The target is a DUF1353 domain-containing protein from Gammaproteobacteria.

Target sequence: MFRITFKKGYKYQLEKACLIHTPILPSHPIDTYYIQLQTNGDLILARGYAWDGASGAPDVPSFMRASLVHDALYQLMRNDYLDREIHRKPADRLMRRMCLEDGMNPLLAAVAYGFVRALGEPHTRGLSRKELLFAP

Starting minibinder sequence: SIIDAQLDDFESPENMRELLQIAAYFAAAGLPETFMRVIRAILGSRRRVRRVARALLARGERSPAEADVNPEDFERFMRILRRNA

Computed backbone of the complex, before any changes:
Amino acid sequence: MFRITFKKGYKYQLEKACLIHTPILPSHPIDTYYIQLQTNGDLILARGYAWDGASGAPDVPSFMRASLVHDALYQLMRNDYLDREIHRKPADRLMRRMCLEDGMNPLLAAVAYGFVRALGEPHTRGLSRKELLFAP
Amino acid sequence: SIIDAQLDDFESPENMRELLQIAAYFAAAGLPETFMRVIRAILGSRRRVRRVARALLARGERSPAEADVNPEDFERFMRILRRNA
Repeated sequence: MFRITFKKGYKYQLEKACLIHTPILPSHPIDTYYIQLQTNGDLILARGYAWDGASGAPDVPSFMRASLVHDALYQLMRNDYLDREIHRKPADRLMRRMCLEDGMNPLLAAVAYGFVRALGEPHTRGLSRKELLFAP
Repeated sequence: SIIDAQLDDFESPENMRELLQIAAYFAAAGLPETFMRVIRAILGSRRRVRRVARALLARGERSPAEADVNPEDFERFMRILRRNA
């Protein structure tokens, strides 16, 4: 398993490409400038991919990999590459799973999951991009 | 379930800071009751909810700048924490 490499700031950016195996299976391969998602669920994120972590918070190591993948999947839904009705809940579950794998306290991971379930849907739509990205 | 042991770790300074920031975001979104609904669902008992509410209240009083929201929304959230502590 490869660790992600990133720079700290108000917005995080990958310094190296990464491959993450996900259970998110599109019906066709998705290939955008920064995000590739294969039909077998392999997610490939290019060097330079930028995402917002927890708004206003310092680095939380147990959330960084989960937030990267979650942001990428939401971007694909927001840009109509990935069906939000089919894939939003699995993407949210994957975020919680990855947080637990990376050592996040299980109650905090459950809070983060509840948070994205309750408020995340508008962020899969193009017109709601001004809202904050959510994190534990 | 090892919820009680996990709750001791959950109240660590790092976890409580993160939870305060999430709670403050709900307050800024006008949804602090939604935050409390999620917490009640996860913790499953009034005793645990009161315990977490007291910890968040203490953190918010000690370090209000960590919440990064306007004072009115922050005070609204603090009132809800007091009601549940």

Every structure and effect on binding described here is a computed prediction, presumably a reasonable guess but not a measurement.

## Step 1: E18A

In the starting design, Glu18 on binder helix 2 lies against the target's Val60 and Leu108. With the swap E18A, the design ranks far higher and becomes the template, the best design so far, on which further swaps are made. Ala18 touches target Pro58 and Leu108, and binder Gln21 gains a hydrogen bond to the backbone of target Asp59. Removing a charge from these nonpolar surroundings probably lets the helix settle more comfortably.

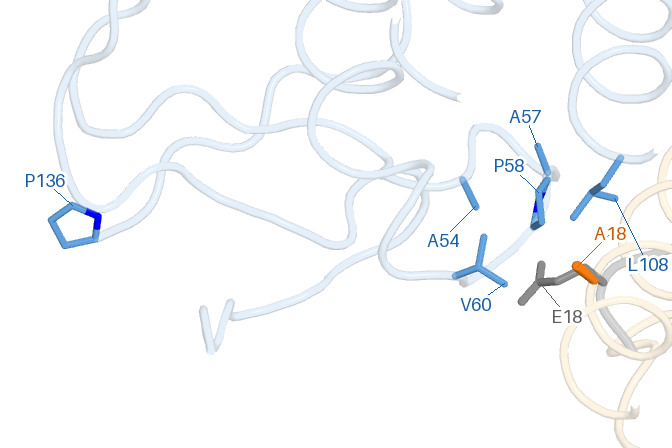
E18A, with the old side chain in gray, the new one in orange and target residues, including Pro58, Val60 and Leu108, in blue. Throughout, dashed lines are the polar contacts of just the one model drawn; a bond that most other predictions lack is treated as absent in the text.

## Step 2: F26W

F26W enlarges a ring on binder helix 2 that contacts target Phe115, Ala118 and Leu119. The variant ranks lower than the template. Trp26 reaches target Gly56 but leaves Ala118, while binder Tyr25 loses target Phe115 and Leu119. The larger ring may crowd its neighbor.

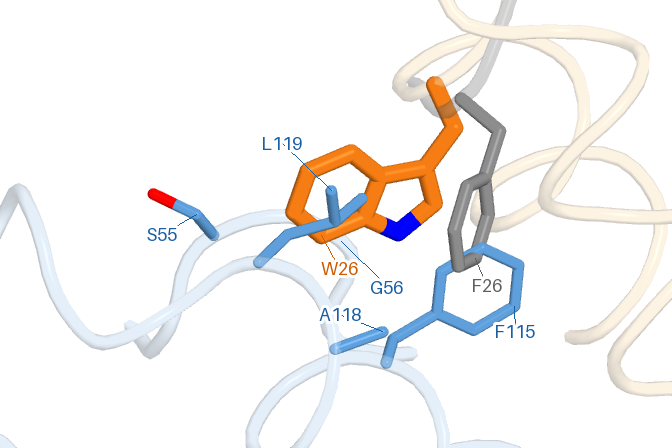
F26W beside target Gly56, Phe115, Ala118 and Leu119.

## Step 3: L7R

Leu7, on binder helix 1, rests against target Leu107. L7R ranks far worse. The arginine finds no stable partner on the target, and binder Gln6 also loses Leu107, which suggests that this target leucine needs a nonpolar side chain opposite it.

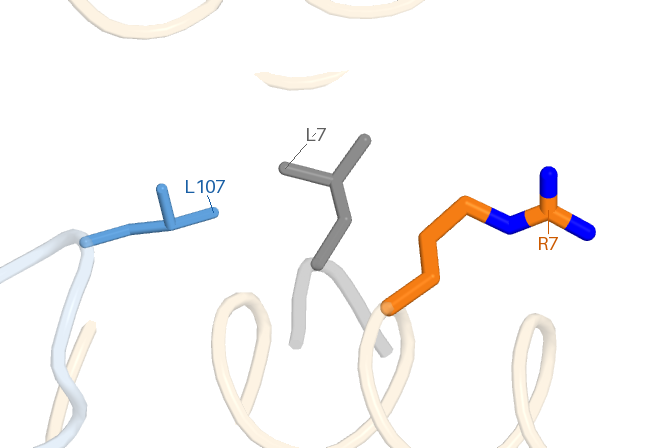
L7R beside target Leu107.

## Step 4: Q21E

Q21E puts a charge on the helix 2 residue that hydrogen-bonds to the backbone of target Asp59. The rank is about the same, so the template stays. Glu21 retains a bond to that backbone, which may explain why either side chain serves.

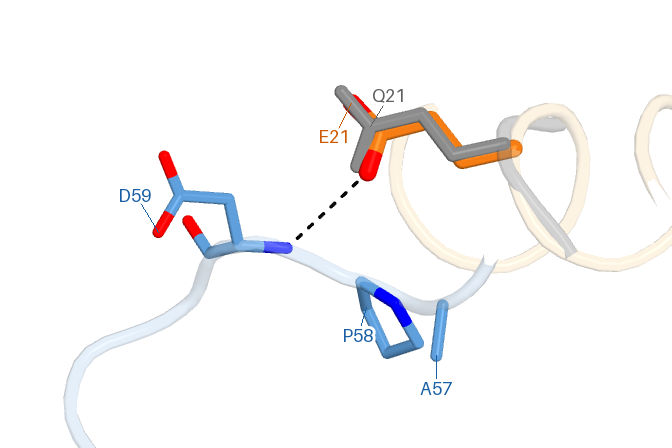
Q21E with target Ala57, Pro58 and Asp59.

## Step 5: E14I

Glu14, early in binder helix 2, leans on target Val60. E14I ranks roughly level with the template and is not kept. Ile14 only grazes Val60, so the added nonpolar surface seems to find little to cover.

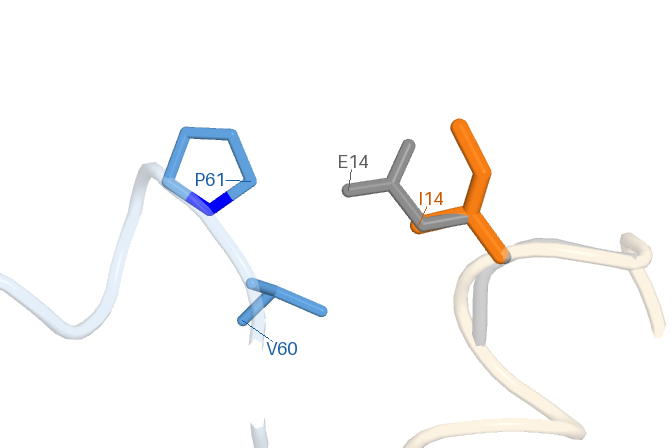
E14I near target Val60 and Pro61.

## Step 6: I22L

I22L moves the branch point of a helix 2 side chain seated among target Pro58, Val111 and Phe115. This design ranks worse. Leu22 keeps Pro58 and Phe115 but trades Val111 for Ala57. Since the two side chains are equal in size, shape is the likely cause.

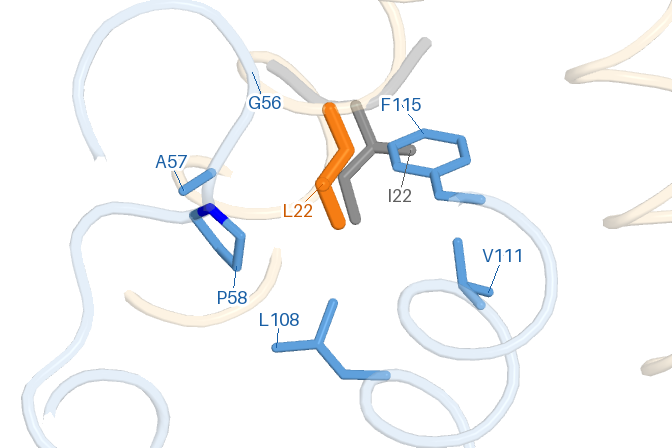
I22L among target Ala57, Pro58, Val111 and Phe115.

## Step 7: D9N

Asp9 on binder helix 1 forms a hydrogen bond with target Asn105. Neutralizing it through D9N gives a lower rank. The bond survives, so the contacts alone do not explain the drop, though a carboxylate may be the better acceptor.

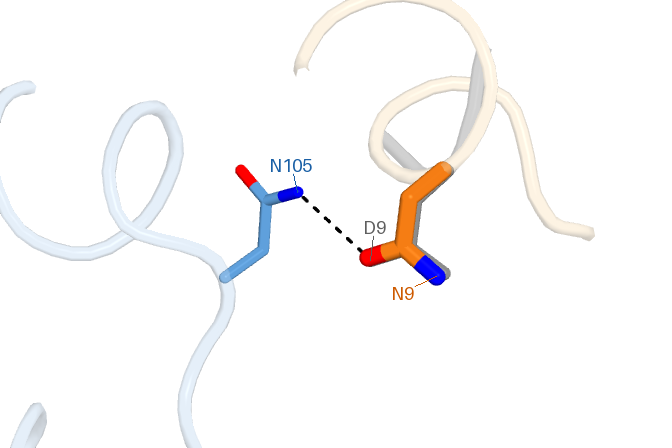
D9N beside target Asn105.

## Step 8: I42M

On binder helix 3, I42M replaces a branched residue touching target Ala110 and Val111 with a longer, flexible one. The result ranks lower. Met42 keeps both partners and adds target Leu107, but binder Gln21 loses its hydrogen bond to target Asp59. The extra reach perhaps shifts the binder at a cost elsewhere.

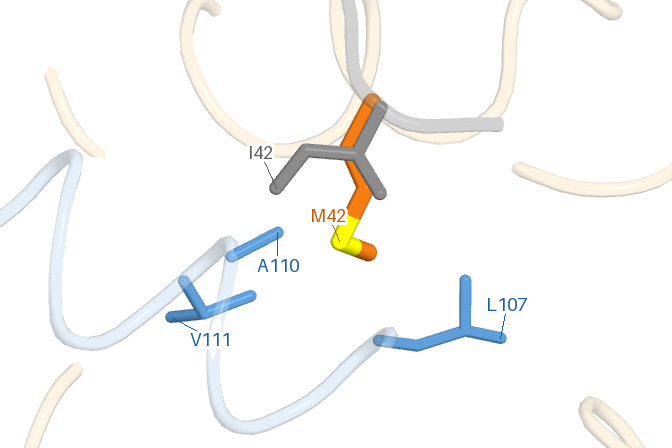
I42M with target Leu107, Ala110 and Val111.

## Step 9: F10L

Phe10 on binder helix 1 sits against target Asn105, Leu107 and Leu108. F10L ranks better and joins E18A in the template. Leu10 holds the same partners, while binder Leu19 gains target Leu108 and binder Ile22 gains target Ala112, although binder Tyr25 and Phe26 give up some contact. A smaller side chain that remains hydrophobic plausibly lets the middle of helix 2 fit more closely.

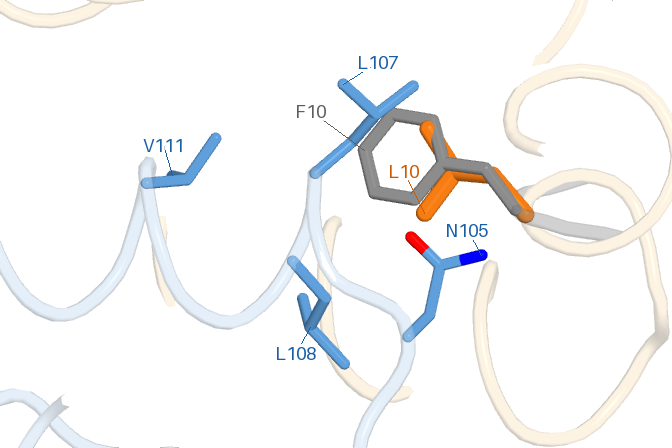
F10L among target Asn105, Leu107, Leu108 and Val111.

## Step 10: E14L

In the new template, binder Glu14 just brushes target Val60 and Pro61. With E14L the design ranks far lower, and the prediction cannot place the binder reliably. Such light contacts do not account for so large a fall, especially as isoleucine is tolerated here on the previous template.

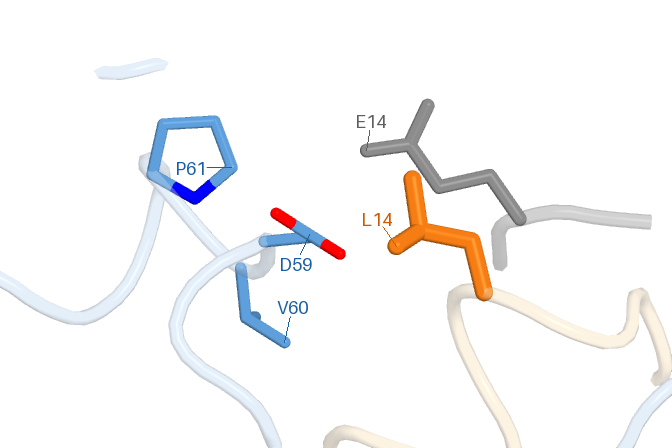
E14L near target Asp59, Val60 and Pro61.

## Step 11: L10K

L10K introduces a positive charge where binder Leu10 meets target Asn105, Leu107 and Leu108. It ranks far worse, and the binding arrangement becomes uncertain. Burying a charged amine beside two leucines is probably too costly.

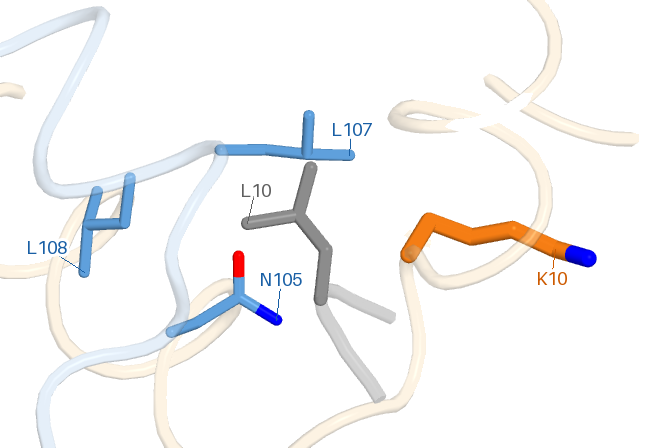
L10K, laid onto the earlier design's pose, with target Asn105, Leu107 and Leu108.

## Step 12: L10H

L10H instead presents a polar ring to the target patch that binder Leu10 covers. This variant also ranks far lower, with no dependable placement on the target. Taken with phenylalanine and lysine, histidine suggests that the site prefers a nonpolar side chain of moderate size.

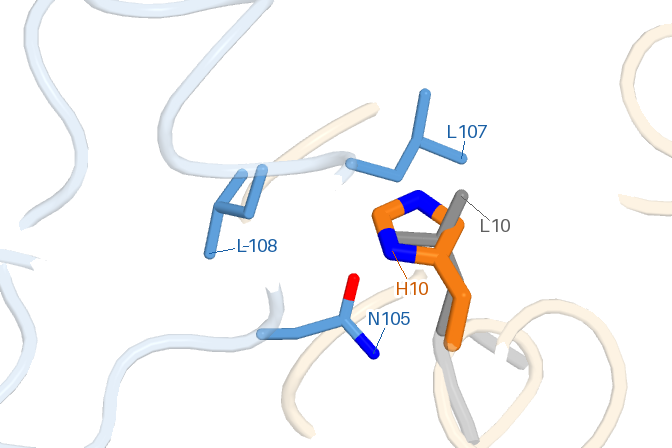
L10H with target Asn105, Leu107 and Leu108.

## Step 13: N15F

Asn15 on binder helix 2 makes only glancing contact with target Asn105 and Leu108. N15F ranks far worse. Phe15 lies firmly against both, but binder Leu10 loses target Asn105, Leu107 and Leu108. The ring appears to win its place by displacing a more valuable residue.

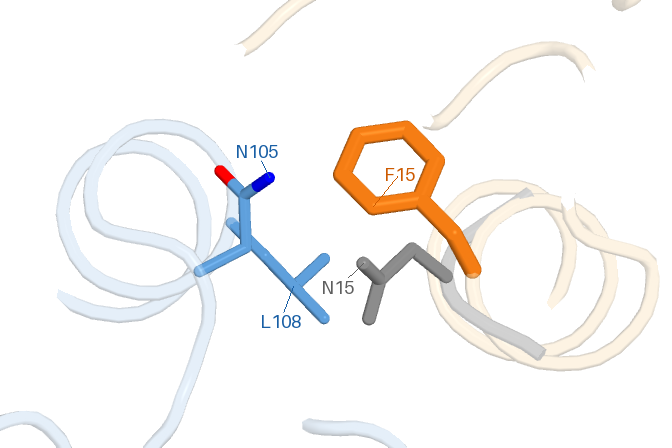
N15F beside target Asn105 and Leu108.

## Step 14: N15E

N15E makes the same binder residue, at the edge of target Asn105 and Leu108, longer and charged. Again the design ranks far lower. Glu15 touches them just as lightly, so the contacts offer no explanation. Both replacements are larger than asparagine, and there may be little room here for bulk or charge.

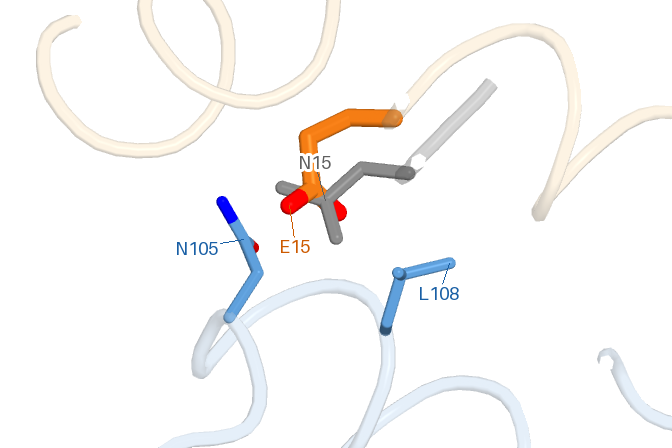
N15E beside target Asn105 and Leu108.

## Step 15: Y25G

Tyr25 on binder helix 2 spans target Gly56, Ala57 and Phe115, and Y25G removes its side chain entirely. The design ranks higher and becomes the template. Gly25 only skims the target, but binder Glu14, Gln21 and Ile22 gain contact with target Val60, Pro58 and Leu108, respectively, while binder Ala18 loses Pro58. Glycine usually destabilizes a helix, yet here shedding the ring may let the rest of the helix seat better.

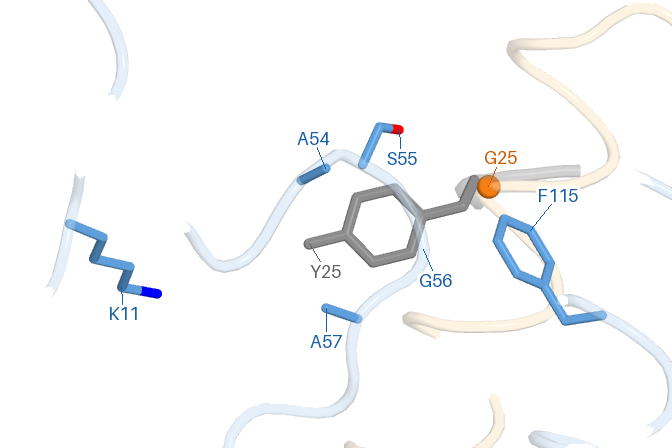
Y25G near target Ser55, Gly56, Ala57 and Phe115.

## Step 16: Q6W

Gln6 on binder helix 1 touches target Pro106 and Leu107, and its backbone hydrogen-bonds to target Asn105. Q6W leaves the rank essentially unchanged and is not carried forward. Trp6 preserves these interactions. A bond made by the backbone needs no particular side chain, which may explain the tolerance.

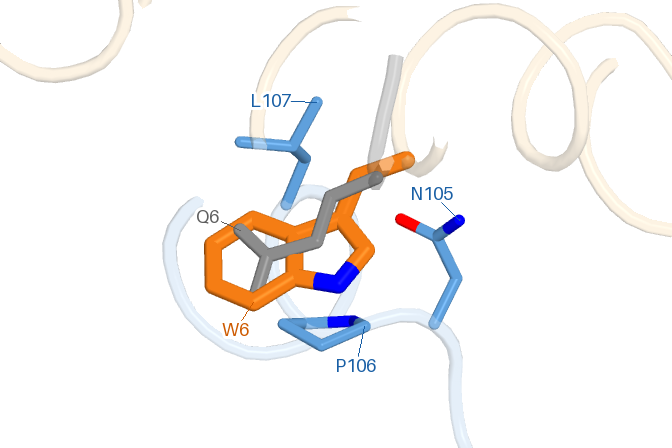
Q6W with target Asn105, Pro106 and Leu107.

## Step 17: L19Y

L19Y places a hydroxyl-bearing ring where Leu19, on binder helix 2, meets target Leu108 and Val111. The variant ranks worse. Tyr19 keeps both partners, but binder Leu10 and Ile22 lose target Leu108, and binder Gln21 loses target Pro58. Its bulk probably props the neighboring residues away from the surface.

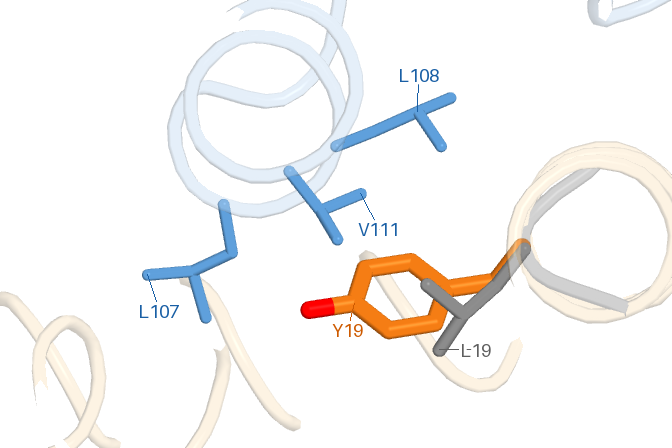
L19Y with target Leu107, Leu108 and Val111.

## What the target wants

The best design carries E18A/F10L/Y25G. It ranks far higher than the start, and its interface is predicted with confidence.

Final sequence: SIIDAQLDDLESPENMRALLQIAAGFAAAGLPETFMRVIRAILGSRRRVRRVARALLARGERSPAEADVNPEDFERFMRILRRNA

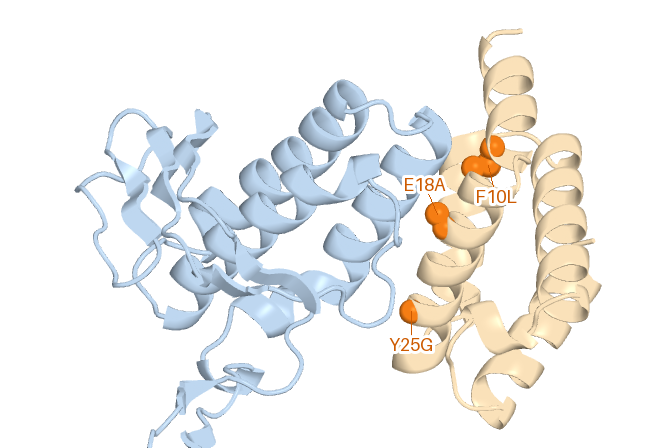
The final complex, with the target in pale blue, the binder in pale orange and the E18A/F10L/Y25G positions as orange spheres.

The predictions favor a closely fitted nonpolar face against the target helix bearing Leu107, Leu108, Val111, Phe115 and Leu119. On the binder, that means leucine at positions 7, 10 and 19, isoleucine at 22 and 42, and phenylalanine at 26. Small residues are preferred at 18 and 25, facing the target loop around Gly56 to Val60. Hydrogen bonds border this face: binder Asp9 and the backbone of residue 6 engage target Asn105, and either glutamine or glutamate at 21 engages the backbone of target Asp59.

The predictions disfavor charge at binder positions 7, 10 and 18, a polar ring at 10, larger rings at 19 and 26, and neutralizing Asp9. Asn15 and Glu14 are safest left alone, despite their modest contacts. Above all, the modelled interface tends to penalize a side chain that adds bulk at the expense of its neighbors' fit.